Our target is a thioesterase II family protein from Streptomyces, or possibly one domain of it. The site we will be looking at takes in parts of its helices, its strands and the loops around them.

Here is the target: MTRYLRRGGPRHDGRLRMFCFPYAGGGASAYAGWQRWLGTGIEVLPVQLPGREGRMTEPRFTDLPALVADLDRELGEELDHPHVLFGHSMGALIAFALAQHRRARGERLPLALLLGAHHGRGHV

And here is the starting binder, a nanobody of 121 residues: QVQLVESGGGLVQAGGSLRLSCAASGYTGSILAMGWFRQAPGKEREGVAAMFLSTGFPLYADSVKGRFTISRDKGKNTVYLQMDSLKPEDTATYYCAARVESGGDGYKPQWGQGTQVTVSS

Predicted complex (target, then binder):
Amino acid sequence: MTRYLRRGGPRHDGRLRMFCFPYAGGGASAYAGWQRWLGTGIEVLPVQLPGREGRMTEPRFTDLPALVADLDRELGEELDHPHVLFGHSMGALIAFALAQHRRARGERLPLALLLGAHHGRGHV
Amino acid sequence: QVQLVESGGGLVQAGGSLRLSCAASGYTGSILAMGWFRQAPGKEREGVAAMFLSTGFPLYADSVKGRFTISRDKGKNTVYLQMDSLKPEDTATYYCAARVESGGDGYKPQWGQGTQVTVSS
């Protein structure tokens, strides 16, 4: 069981998986209530990053490629199912970089990147 | 603030079709996704279909996949739910919902008032 996901997920029930990456000032809790809002046709999987919330005692990554490599190593099995990646601001950068990393390695790609922000603040 | 108006509900025989529409007005440029939920008497409200507006990517509940199609008018803030091969168990009040980007106030859904769909055997 990886520490990038909360206990109890994914459920291995054949649903499309939506991995949600937090923005710079946030954590997985930013996605509270999304499962209820989006209904039962998709499994919402908020991603828990080191140095935030339940992983507060772990050092934060300061290098995007290093974080992405660790995500691919720890979530790769779960990403080998039909999925989409969602992110806003920093989360969008992580989602995009993860998809590029997996493409370079010939691994399963997300069906879509759902990137919420395009403002100048998206430089993070 | 977004306002949602549903239309297209009604009474139809099993095997028939209906098309629901939901028009959004107000500050619609911040809408991330629009979708449809339904609630039958004595049951919990459940998701039916949704669409992420940035990509047009659709999501469906398993119970409606292959029978229902969510779509939109490009350039307008209107989504549609085409409901084919209707069954009595599809009988419910159908609600349009929109998820808006609020920048930190939480992503509370905006709900329409609902439209009744009744499928007779």

Every structure and binding outcome you will meet is computed rather than measured. Each trial alters the best design so far, which we will call the incumbent.

We begin with p.Glu101Phe + p.Tyr107Thr, both in the binder's CDR3 loop. The starting design has no reliable placement on the target, so there are no earlier contacts to describe. Adding these changes should make binding tighter, and the variant becomes the incumbent. Phe101 lies against the target's Tyr23 and His88, while Thr107 touches and hydrogen-bonds to the target's Trp34. Trading a charge for a ring plausibly suits these aromatic neighbours, but we cannot credit either change alone.

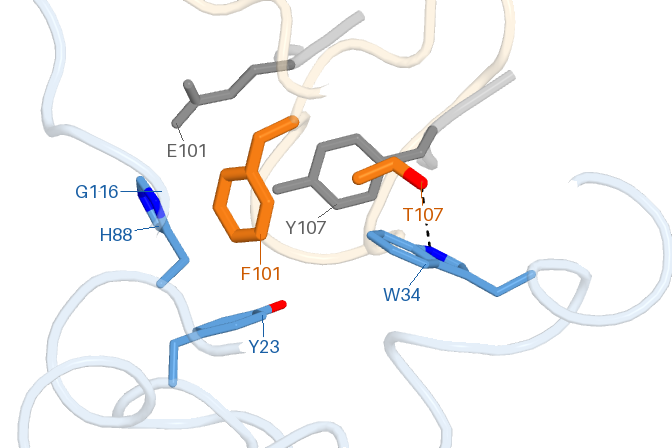
Here is p.Glu101Phe + p.Tyr107Thr, with old side chains gray, new ones orange, and target residues Tyr23, Trp34, His88 and Gly116 blue. In every panel, a dashed line is a polar contact in that particular model; some don't hold up in repeat predictions, and the text doesn't count them.

Trial 2 is p.Phe52Asp, in CDR2, where the phenylalanine sits among the target's Met18, Trp34, Leu38, Phe86 and Leu114. Upon this change, the complex is predicted to form far less readily, and Phe52 stays. The variant can no longer be placed with confidence, probably because a small charged group is a poor fit for such an oily patch.

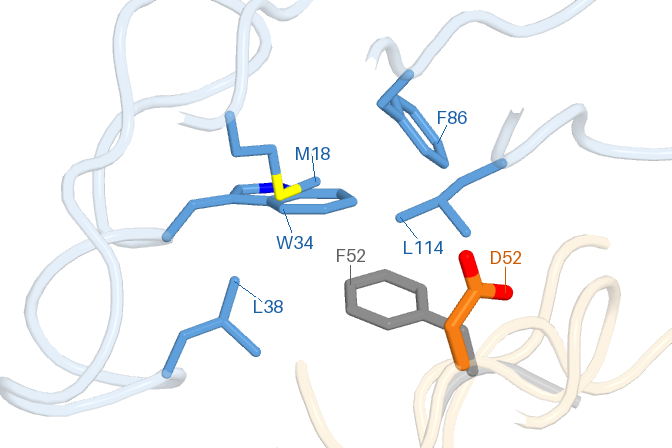
The p.Phe52Asp variant is laid onto the earlier design's pose, beside target Met18, Trp34, Leu38, Phe86 and Leu114.

Trial 3, p.Phe52His, replaces the same residue in the same patch. The modelled effect on binding is strongly detrimental, so we keep Phe52. Again no dependable pose emerges. Histidine is aromatic but polar, which suggests that this position needs a hydrophobic side chain, and that a ring alone is not enough.

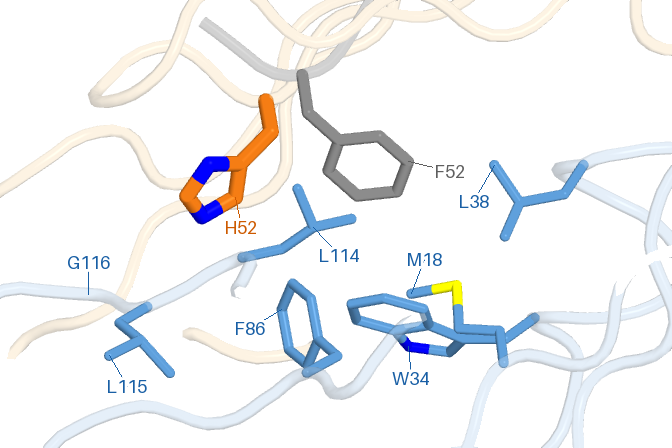
We see p.Phe52His with target residues including Met18, Trp34, Leu38, Phe86 and Leu114.

Trial 4 takes us to CDR1 with p.Leu32Ile, where the leucine touches the target's Trp34. For complex formation, the prediction is essentially no difference, and Leu32 stays. The isoleucine meets the target's Phe86 instead, apparently exchanging one hydrophobic contact for a comparable one.

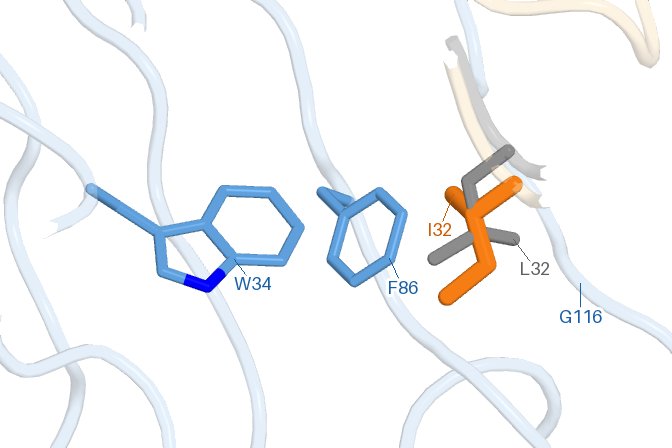
This is p.Leu32Ile beside target Trp34, Phe86 and Gly116.

Trial 5, p.Ser30Arg, alters a CDR1 serine with no consistent target contact. Predicted binding by the variant resembles that of the incumbent, which we retain. Arginine finds no steady partner either, which may be why it matters so little, although the binder's Leu59 loses touch with the target's Leu38.

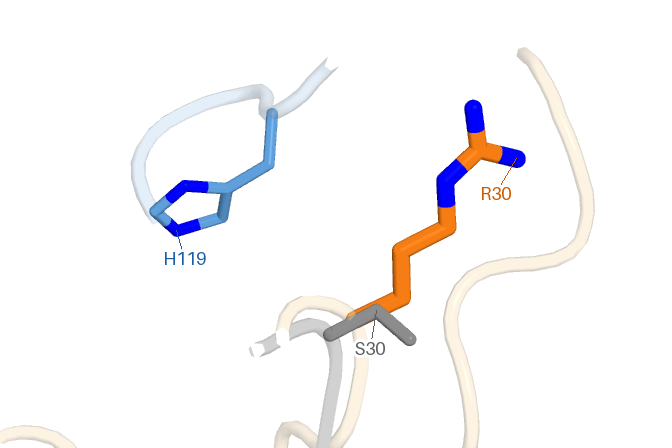
Here p.Ser30Arg appears with target His119.

Trial 6 is p.Thr55Glu + p.Gly106Val. Thr55, in CDR2, rests on the target's Leu114, and Gly106, in CDR3, grazes the target's Tyr23 and Ala30. Adding the pair should leave binding about the same, and neither is kept. Glu55 retains the leucine contact, while Val106 reaches the target's Tyr23 and Trp34. The hydrogen bond to that tyrosine passes from the binder's Gly104 backbone to its Asp105, and the binder's Thr107 loses both its bond and its packing with the tryptophan. Gains and losses may simply cancel.

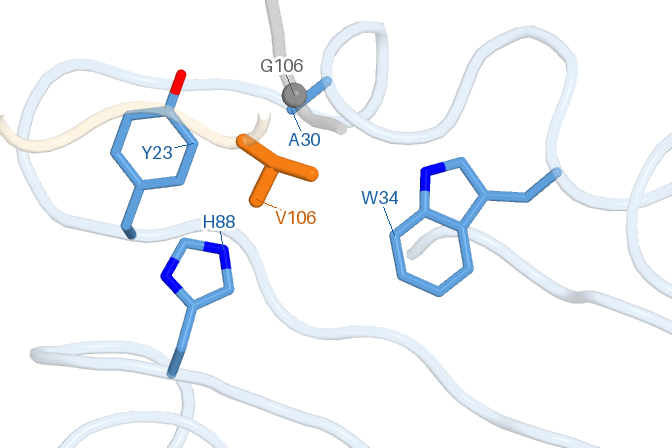
This view shows p.Gly106Val with target Tyr23, Ala30, Trp34 and His88.

Trial 7 is p.Ser30Asn + p.Ala33Met, both in CDR1. The serine has no regular partner, and the alanine touches the target's Trp37. The computed effect is about neutral, so the incumbent stands. Asn30 hydrogen-bonds to the target's His119, and Met33 spreads over the target's Trp34, Trp37 and Leu38. However, the binder's Phe52 loses contact with that leucine, perhaps offsetting the additions.

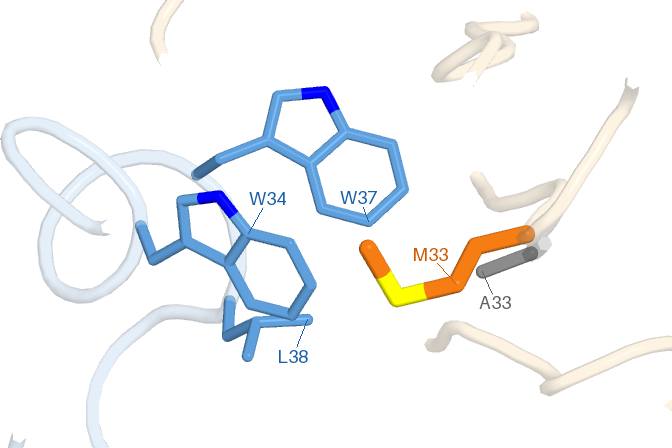
We see p.Ala33Met with target Trp34, Trp37 and Leu38.

Trial 8, p.Arg99Met, replaces a CDR3 arginine lying against the target's Trp34 and Trp37. With this change, the complex is expected to form about as readily, and it is not adopted. Methionine touches both tryptophans, while the binder's Gly104 loses its backbone hydrogen bond to the target's Tyr23. One long, flexible side chain seems to serve much like the other.

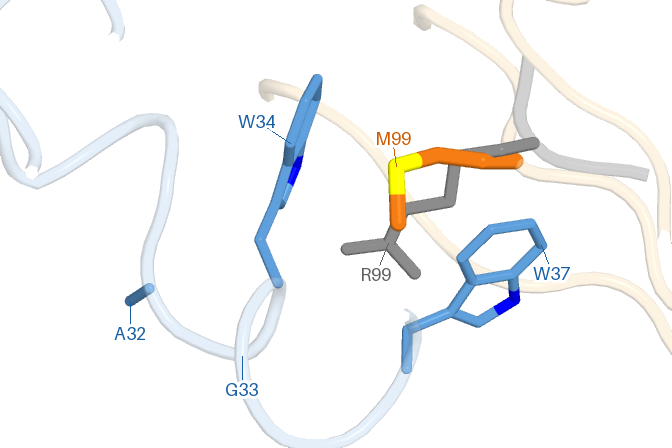
Here is p.Arg99Met near target Ala32, Gly33, Trp34 and Trp37.

Trial 9 is p.Thr107Phe, at the CDR3 threonine that touches and hydrogen-bonds to the target's Trp34. The predicted consequence is a gain in complex formation, and we carry Phe107 forward. Its ring nestles among the target's Tyr23, Ala30, Tyr31, Trp34, Phe86 and His88. That packing probably outweighs losing the threonine's hydrogen bond and the one from the binder's Gly104 backbone to target Tyr23. The starting design had a ring here too, but that tyrosine was replaced alongside another change, so we cannot compare the two directly.

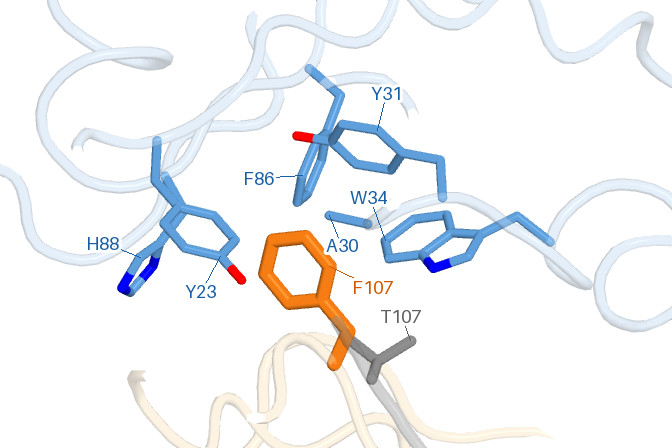
This is p.Thr107Phe among target Tyr23, Ala30, Tyr31, Trp34, Phe86 and His88.

Trial 10, p.Arg99Ile, returns to the arginine on the target's Trp34 and Trp37. Modelled binding by this variant surpasses that of the incumbent, which it replaces. Isoleucine touches the same tryptophans, and the binder's Gly106 loses a backbone hydrogen bond to the target's Tyr23. Since methionine made no difference, a compact, branched hydrophobic shape may matter more than removing the charge, though methionine was tried before the binder had Phe107.

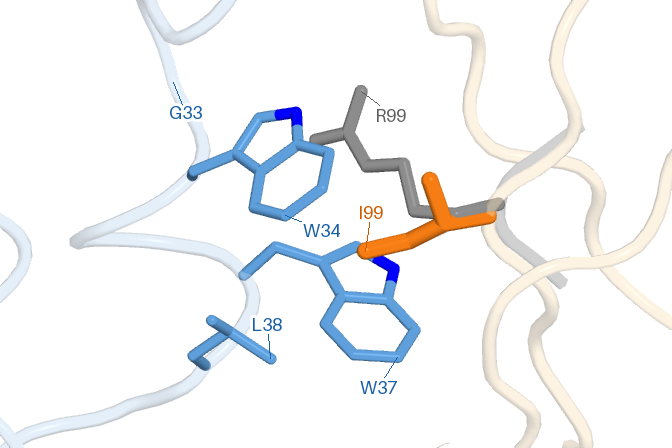
Here p.Arg99Ile appears with target Gly33, Trp34, Trp37 and Leu38.

Trial 11 is p.Phe57Leu, in CDR2, where the ring covers the target's Leu16, Val84, Ala112 and Leu114. Making this change should weaken binding, so Phe57 stays. Leucine reaches only the target's Leu114. It is hydrophobic too, but presumably too small to span this surface.

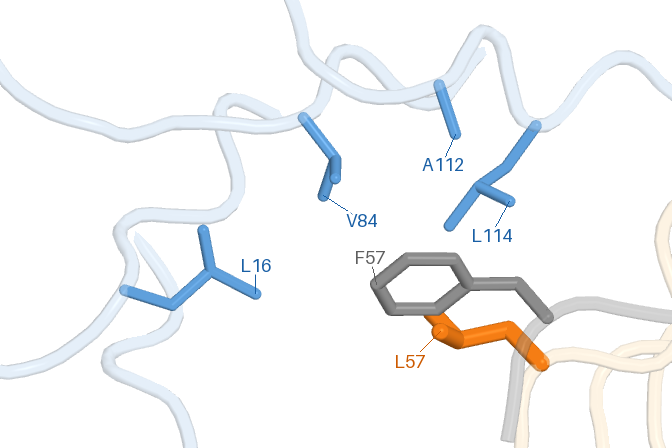
We see p.Phe57Leu with target Leu16, Val84, Ala112 and Leu114.

Trial 12 is p.Ala33Ile. In the present incumbent, this CDR1 alanine has no lasting target contact. The predicted effect on binding is favorable, and Ile33 is kept. It settles against the target's Trp34, Trp37 and Leu38. Elsewhere, the binder's Glu44 gains a salt bridge to target Arg36, and its Phe52 lets go of target Trp34. Methionine reached the same residues without benefit, so isoleucine may fit better, but that trial had a second change and an earlier incumbent.

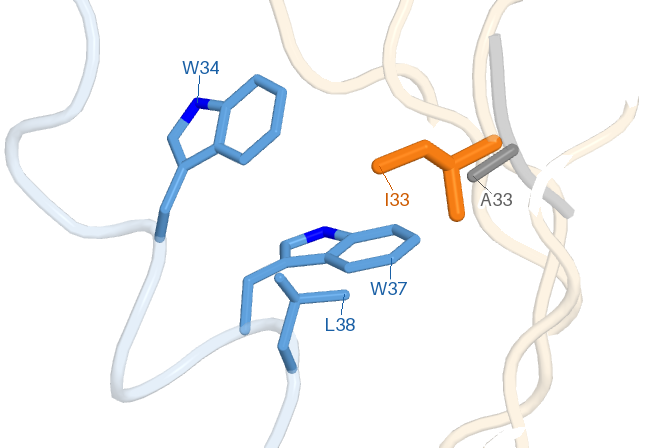
This view shows p.Ala33Ile with target Trp34, Trp37 and Leu38.

Trial 13, p.Thr55Val, swaps a hydroxyl for a methyl at the CDR2 threonine resting on the target's Leu114. The complex is expected to form about as readily, and the incumbent holds. Valine only brushes the target's Leu113 and Leu114, and the salt bridge from the binder's Glu44 disappears. Neither the threonine's contact nor that bridge appears decisive.

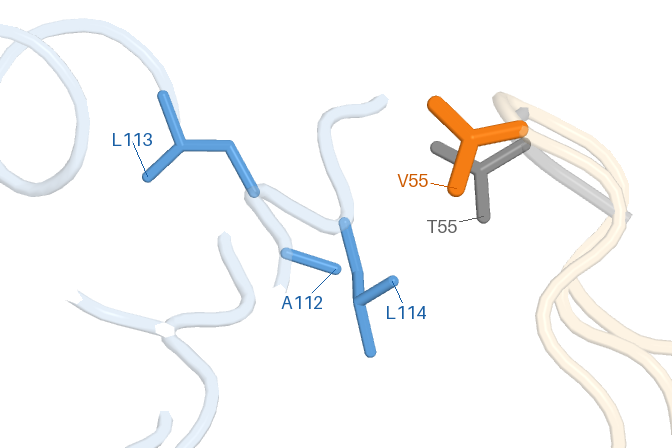
Here is p.Thr55Val beside target Ala112, Leu113 and Leu114.

Trial 14 is p.Ile99Asn, at the CDR3 isoleucine against the target's Trp34 and Trp37. The computed consequence is a loss in complex formation, so Ile99 remains. Asparagine touches both rings as well, so the contacts alone don't explain it. A polar amide is probably costlier to bury there.

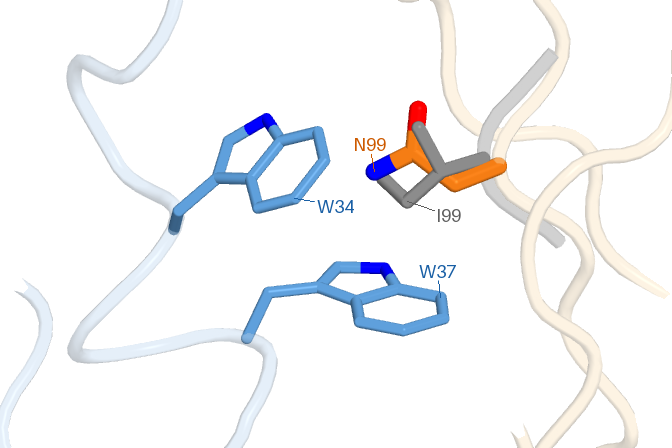
This is p.Ile99Asn with target Trp34 and Trp37.

Trial 15 is p.Thr28Ile + p.Thr55Val + p.Pro109Asp. Thr28 in CDR1 has no steady partner, Thr55 in CDR2 rests on the target's Leu114, and Pro109 in CDR3 skims the target's Trp37. Predicted binding by the variant surpasses that of the incumbent, and all three changes are kept. Yet Ile28 still lacks a partner, Val55 just grazes target Leu113 and Leu114, and Asp109 only skims the same tryptophan. A new backbone hydrogen bond from the binder's Gly29 to the target's His118 may contribute. The valine was neutral alone, and no single change can take the credit.

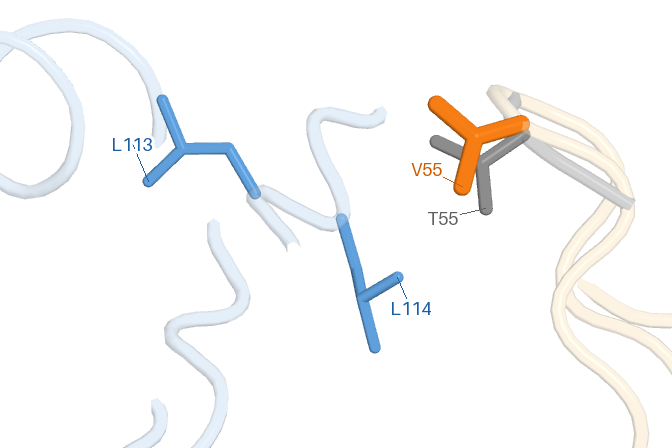
We see p.Thr55Val with target Leu113 and Leu114.

That variant is the best design overall, with a confidently modelled interface and far better predicted binding than the start. It carries p.Thr28Ile + p.Ala33Ile + p.Thr55Val + p.Arg99Ile + p.Glu101Phe + p.Tyr107Phe + p.Pro109Asp.

Here is its sequence: QVQLVESGGGLVQAGGSLRLSCAASGYIGSILIMGWFRQAPGKEREGVAAMFLSVGFPLYADSVKGRFTISRDKGKNTVYLQMDSLKPEDTATYYCAAIVFSGGDGFKDQWGQGTQVTVSS

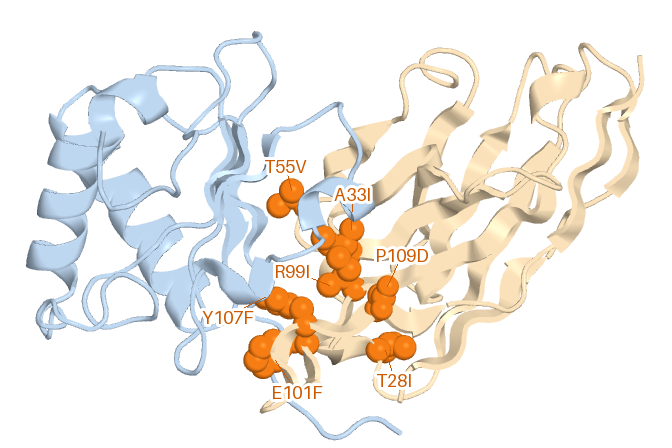
The whole final complex has the target in pale blue and the binder in pale orange, with side chains that differ from the start as orange spheres.

So what does this target want? The predictions favor a largely hydrophobic binding face. In CDR2, they favor Phe52 on the patch around target Met18, Leu38, Phe86 and Leu114, and Phe57 across target Leu16, Val84, Ala112 and Leu114. In CDR3, they favor aromatic rings near target Tyr23 and His88, clearly for Phe107 and less certainly for Phe101, which was never tested alone. Against target Trp34 and Trp37, they favor branched hydrophobic side chains, the binder's Ile33 and Ile99. Hydrogen bonds from the binder's Gly29 to target His118, and from its Ser54 to the backbone of target Leu115, accompany that packing.

The substitutions tried at binder positions 30, 32 and 55 appear to matter little. What the predictions tell us to avoid is a charged or polar residue at binder position 52, a smaller side chain at 57, and a short polar one at 99.